Reshaping a minibinder for a CheW-like protein

The starting design is a 64-residue minibinder with three helices, set against a CheW-like domain containing protein from an unclassified Picosynechococcus.

Starting binder: SRRRLKELLEFLFGVPEEELDETVDFWVRHFKRQMPGKTDEEIIEMLADFYEDNAHLLFRRRRR

Target: MPIVTTEVDYFRAQLYPPREHQPLAKTKLLVPLQDIAEVVTIQRQDICPIPGVAPGILGVANQRGQLIWIMDLCEIRGDEAASKRLNPQEKLTIMLLQQAQGQVGCVVAQLQGIVSLDLQQGQKIEAQWQTFYPFCDRQLSEGEDWAFLLDIMQLFEYLQMG

Computed backbone of the complex, before any changes:
Amino acid sequence: MPIVTTEVDYFRAQLYPPREHQPLAKTKLLVPLQDIAEVVTIQRQDICPIPGVAPGILGVANQRGQLIWIMDLCEIRGDEAASKRLNPQEKLTIMLLQQAQGQVGCVVAQLQGIVSLDLQQGQKIEAQWQTFYPFCDRQLSEGEDWAFLLDIMQLFEYLQMG
Amino acid sequence: SRRRLKELLEFLFGVPEEELDETVDFWVRHFKRQMPGKTDEEIIEMLADFYEDNAHLLFRRRRR
Repeated sequence: MPIVTTEVDYFRAQLYPPREHQPLAKTKLLVPLQDIAEVVTIQRQDICPIPGVAPGILGVANQRGQLIWIMDLCEIRGDEAASKRLNPQEKLTIMLLQQAQGQVGCVVAQLQGIVSLDLQQGQKIEAQWQTFYPFCDRQLSEGEDWAFLLDIMQLFEYLQMG
Repeated sequence: SRRRLKELLEFLFGVPEEELDETVDFWVRHFKRQMPGKTDEEIIEMLADFYEDNAHLLFRRRRR
């Protein structure tokens, strides 16, 4: 007898890889679709840097008259993300993440479609990966690679801790 | 206005007093290109409102 389960739609995205960590280049992020307000394209040069902000914050961009914080999750590891090395005219794909009273844009290298997963799928994120993805609490095997499930509450807590 | 934005930059981001005017001028030039119909004062007010409204996402200040 099947137990009725709740499936959640996720947007699968690939982050910009760190220059020197080849296995991490295959790592994917799964973002609950309900946490994404929209996907936009912003030129790298249109993100205005802000001094004194936490690691991972690229700056502020204007999207149709609204200012939005932009971040690159790869920079959190202390390695410079490839998105900072792109030409100023290079267009970045930004997932606008929405939680309660806050919004932040997350830079991704590639969008890879939508998947539906049972909320119970995956396992607790292993300590070796949590250093790289402190905003994820689960990991899921995808063939020979891992996908990490973003927890938007943990992301916003991380951004607020500095 | 410009004074309010400078106070926010110093309080929220720890921008040194001697760098405040240069920082504001850089930001105004940046956003004015994207919003040519706005005056410098309108851009300054928009930035001040944004930082005031969104300080909870900025992490607390790190010293220099």

All structures and outcomes here are computed predictions, unconfirmed by experiment.

The binder's second helix lays Phe26, Trp27, His30 and Phe31 along the target stretch from Asp46 to Ile50. Its third helix sets Phe50 against target Val60, Leu67, Ile68 and Trp69, and Phe13 reaches that tryptophan from the first helix. Each candidate is made from, and compared with, the best design so far, called the reference.

What does Y51F/L58V do? Predicted affinity rises, and this becomes the reference. Without its hydroxyl, binder residue 51 keeps target Trp69 and adds Ile50, while the binder's smaller Val58 meets target Ile57 as well as Trp69. Both changes plausibly improve the fit to this nonpolar surface, though neither can be credited alone.

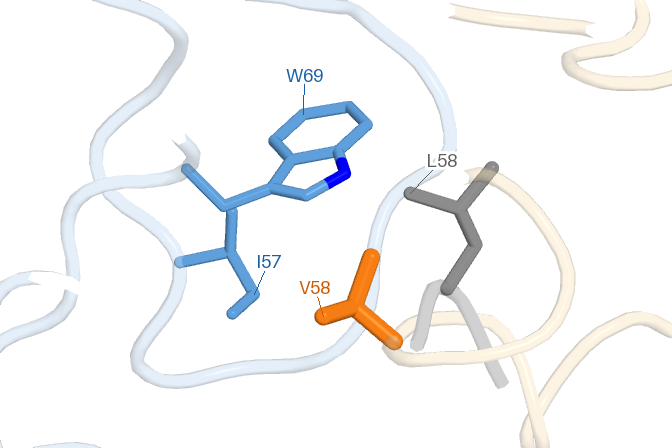
L58V beside target Ile57 and Trp69, with the old side chain gray, the new one orange and target residues blue. Each close-up shows one of several predicted models, with close polar atoms joined by dashes; the description keeps to bonds found in a majority of the models.

How does F13Y/L57I fare? It underperforms in silico and is dropped. Binder Ile57 and Asn54 gain contact with target Trp69, but binder Tyr13 loses target Val53. A hydroxyl may sit poorly among these greasy side chains.

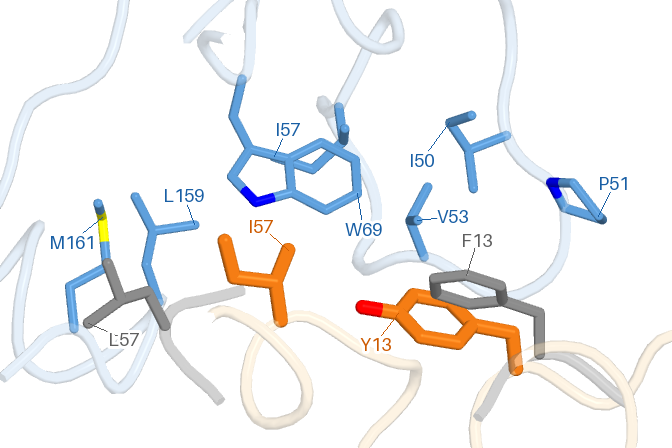
F13Y/L57I with target Ile50, Val53, Ile57, Trp69 and Leu159.

What about F31Y/F59L/R60F? Predicted affinity is lower, so the reference stays. Binder Tyr31 hydrogen-bonds to the backbone of target Val60 but gives up packing there and at Ala61. Binder residue 59 lets go of target Val53 and Trp69, and residue 60 trades a hydrogen bond to target Gln160 for contact with Tyr158 and Leu159. The gains apparently do not cover the losses.

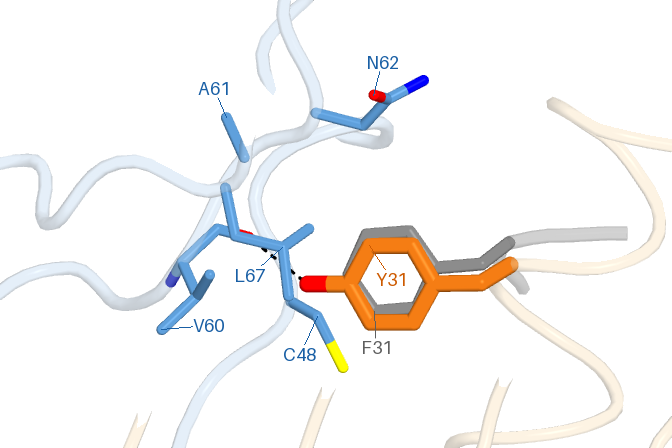
F31Y among target Cys48, Val60, Ala61, Asn62 and Leu67.

Where does V15A/F50Q lead? By the model, this candidate is far less likely to bind, and it cannot be placed reliably on the target. Binder Val15 only grazes target Pro51 in the reference, whereas Phe50 covers the hydrophobic strand surface around target Leu67. Replacing that ring with a polar amide is the likelier cause.

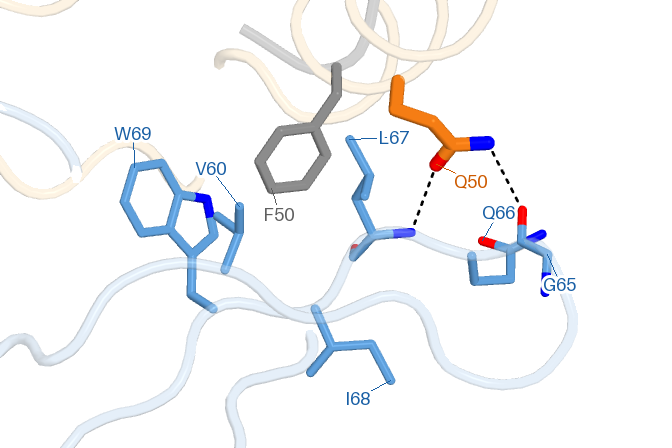
F50Q with target Val60, Leu67, Ile68 and Trp69.

What happens with W27L/N54Y? Predicted affinity is higher, and both changes are carried forward. Binder Tyr54 rests against target Trp69, where the asparagine made a backbone hydrogen bond, and binder Val15 settles onto target Pro51. The binder's Leu27 only skims target Cys48 to Ile50, losing the tryptophan's hydrogen bond to the Pro49 backbone. The new aromatic contact may outweigh that loss.

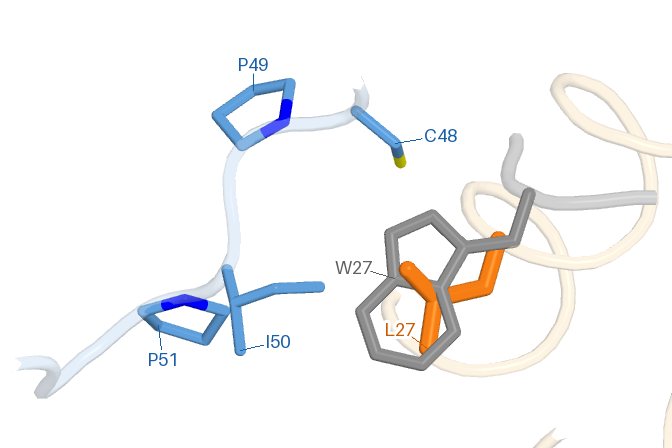
W27L next to target Cys48, Pro49, Ile50 and Pro51.

How does M35S/R60A compare? Predicted affinity is about the same, and the reference stands. The shorter side chains mostly withdraw from target Asn62 and Gln160, while binder Gln34 gains a hydrogen bond to target Asp46. Neither original side chain seems essential.

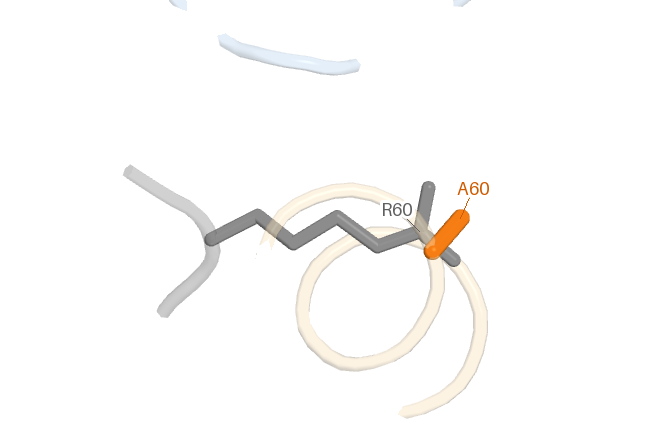
R60A, with the old binder laid onto the new pose and no target residue close enough to draw.

What comes of H30F/F51Y/Y54N? Predicted affinity falls sharply. Binder Phe30 still lies along target Asp46 to Cys48, but it cannot make histidine's hydrogen bond to the Asp46 backbone. The other changes restore starting residues, with binder Tyr51 losing target Ile50, so the cost may well be shared.

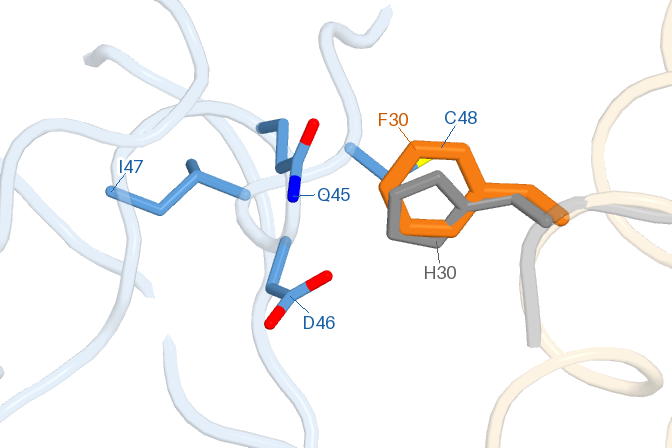
H30F alongside target Gln45, Asp46, Ile47 and Cys48.

What is the effect of F31A/R33F? It is expected to hurt badly. Binder Phe31 spans target Cys48, Val60, Ala61, Asn62 and Leu67, while alanine scarcely reaches Cys48. Binder Phe33 finds target Gln45, but the pose shifts and binder His30 loses its hydrogen bond. This suggests that the ring at 31 seats the second helix.

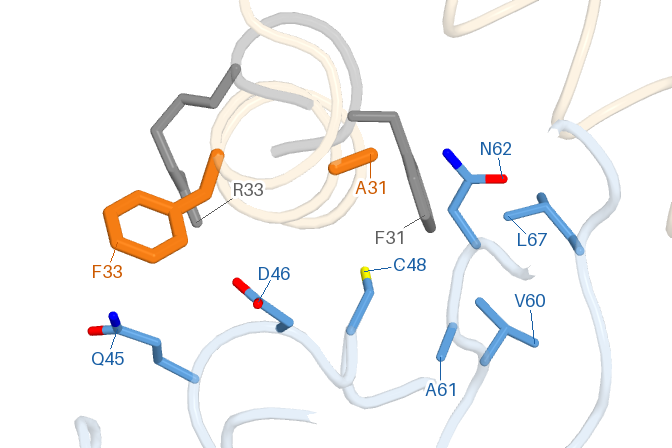
F31A/R33F with target Gln45, Cys48, Val60, Asn62 and Leu67.

How does M35S/F50M/R64Q turn out? It underperforms by a wide margin in silico, which the contacts do little to explain. Binder Met50 touches the same target residues as phenylalanine, Ser35 hydrogen-bonds to target Asn62, and binder residue 64 stays off the interface. Since M35S is tolerated in an earlier candidate, a flexible chain may simply be a poor substitute for the flat ring at 50.

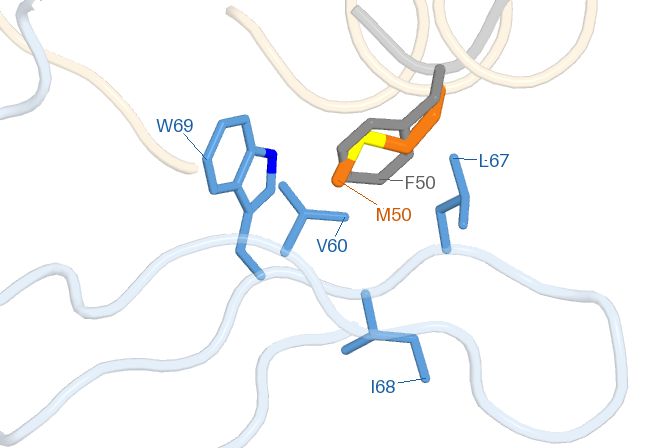
F50M against target Val60, Leu67, Ile68 and Trp69.

What about L47Q/F50K/L57D? Predicted affinity is far lower, and no trustworthy binding arrangement emerges. In the reference, binder Leu47 and Phe50 cover target Leu67, and binder Leu57 leans on target Leu159 and Gln160. Polar or charged replacements would probably be costly to bury there.

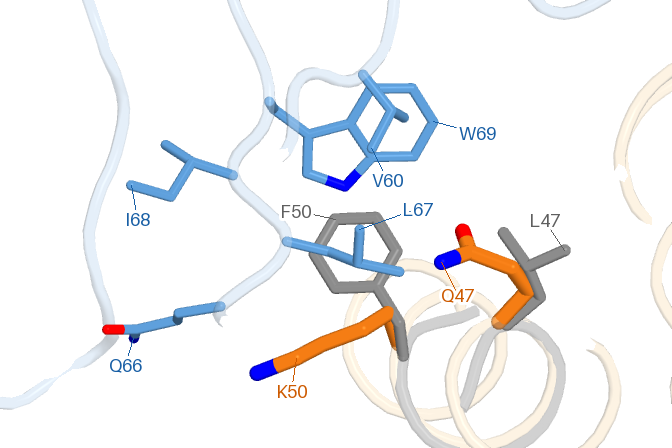
F50K and L47Q laid onto the earlier design's pose, near target Val60, Leu67 and Trp69.

What does H30K/F31H/R64Y bring? The model finds it much less likely to bind and gives no dependable placement. Binder residue 64 has no steady partner in the reference, so suspicion falls on the other changes. Lysine may miss the hydrogen bond to target Asp46, and histidine is probably too polar for the site between target Cys48 and Leu67.

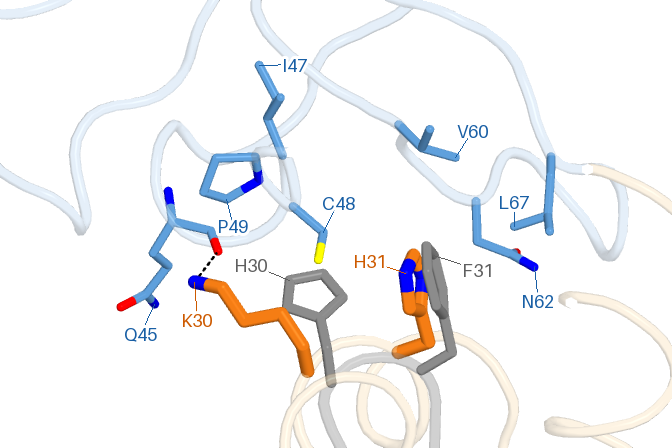
F31H and H30K with target Cys48, Val60, Asn62 and Leu67.

How does H30N/L47V do? Predicted affinity falls. Binder Asn30 keeps target Cys48 but loses Asp46, hydrogen bond included, and binder Val47 hardly reaches target Leu67. Each replacement keeps the broad character of the original but seems too short for the job.

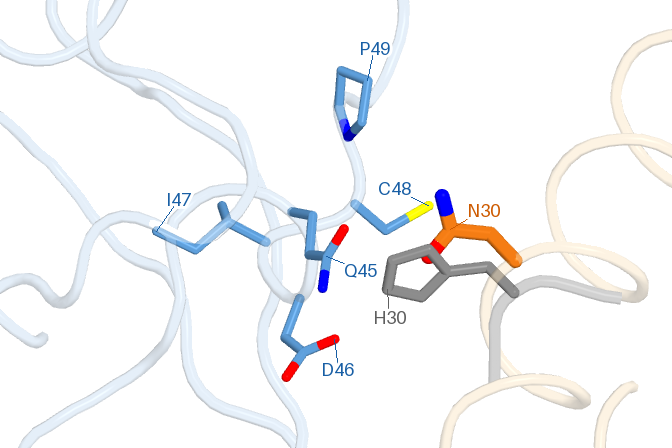
H30N near target Gln45, Asp46, Ile47, Cys48 and Pro49.

And H30Q/Q34Y/R62H? This candidate is expected to hurt a great deal. Binder Tyr34 keeps a hydrogen bond to the target's Asp46 backbone and adds Asn62, but binder Gln30 loses Asp46, and His62 has no steady partner. The pose shifts, taking binder Met46 off target Leu67. Polarity alone does not appear to replace histidine at 30.

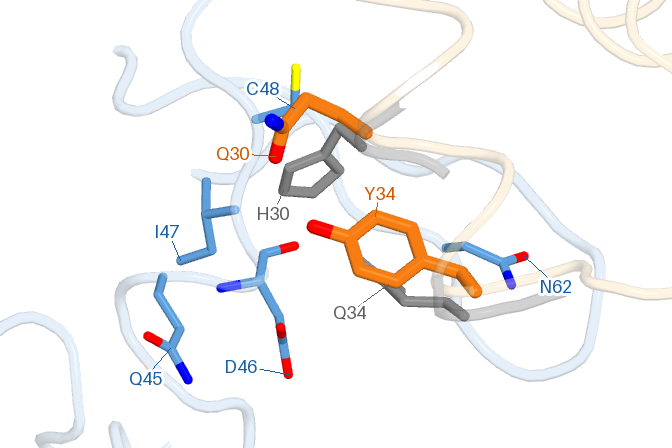
Q34Y and H30Q with target Asp46, Cys48 and Asn62.

What follows from L47Q/F50L/R61V? Predicted affinity is much lower, despite modest differences in contacts. Binder Leu50 loses only target Ile68, binder Gln47 still meets target Leu67, and binder residue 61 remains unengaged. A smaller side chain at 50 and a polar neighbour may cover the hydrophobic strands less well.

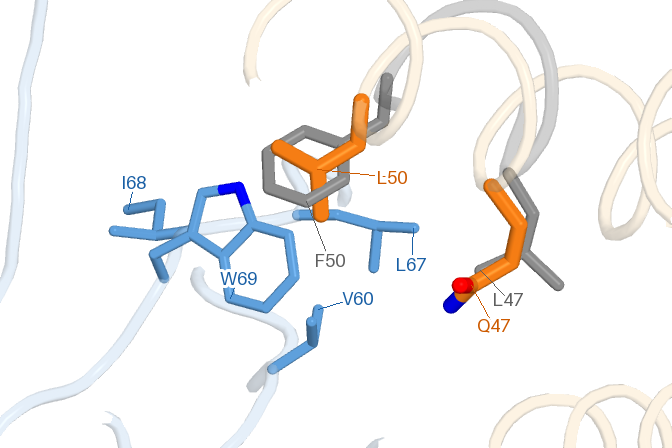
F50L and L47Q beside target Val60, Leu67, Ile68 and Trp69.

How does T23Q/M35S/H56K fare? It outperforms the reference in silico and replaces it. Binder Gln23 makes fuller contact with target Pro51, while Ser35 and Lys56 retreat from target Asn62 and Gln160. The pose shifts, bringing binder Tyr54 against target Leu159 with a hydrogen bond to its backbone, and moving binder Val58 from target Trp69 to Gln160. The gain may owe as much to this reseating as to any new side chain.

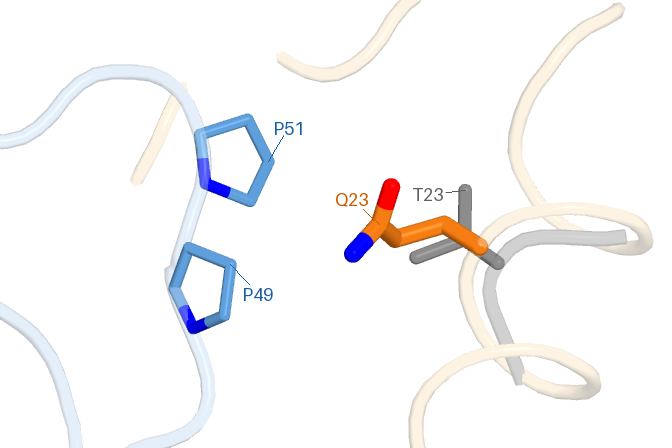
T23Q beside target Pro49 and Pro51.

What does F50V/Y54H do? Predicted affinity falls steeply, with no credible pose, and the candidate is dropped. Valine probably cannot span the target strands as binder Phe50 does, and histidine may be too short to bridge target Trp69 and Leu159 like binder Tyr54.

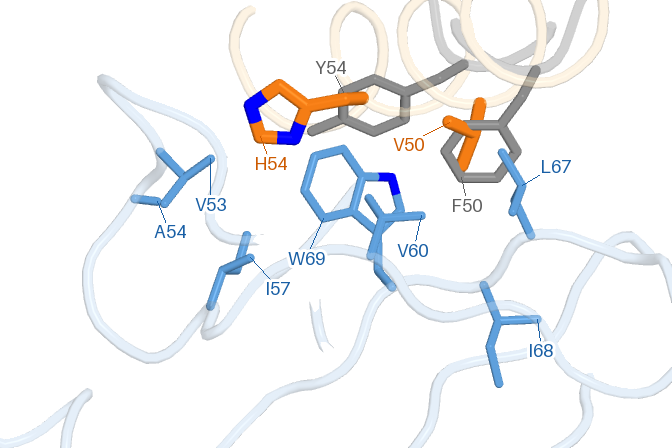
F50V/Y54H with target Val53, Ile57, Val60, Leu67 and Trp69.

The best design overall carries T23Q/W27L/M35S/Y51F/N54Y/H56K/L58V. Its predicted affinity is far higher than the starting design's, and its interface is modelled with confidence.

Final binder: SRRRLKELLEFLFGVPEEELDEQVDFLVRHFKRQSPGKTDEEIIEMLADFFEDYAKLVFRRRRR

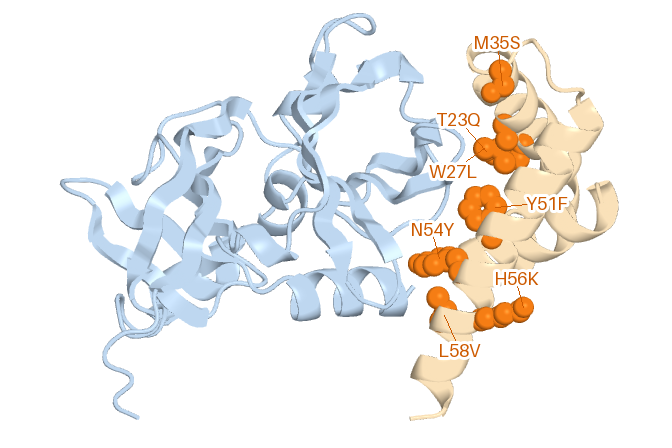
The whole final complex, with the target pale blue, the binder pale orange and side chains that differ from the start as orange spheres.

For this target, the predictions favor a binder built around phenylalanines: Phe50 on target Val60 and Leu67 to Trp69, Phe31 between target Cys48 and the strands, and Phe13 and Phe51 on target Ile50 and Trp69. Binder Met46 adds nonpolar cover for target Leu67, and leucine is favored at binder position 47. Around this core they favor side chains that reach the target backbone, with binder His30 and Gln34 bonding to target Asp46, and binder Tyr54 to target Leu159. Binder Val15 and Gln23 meet target Pro51, while positions 27 and 35 tolerate smaller residues.

The changes to avoid are shrinking the core rings, giving them hydroxyls, placing polar or charged groups over the hydrophobic strands, and removing the histidine. Every candidate that replaces binder His30, Phe31 or Phe50 has lower predicted affinity, although each carries other changes too.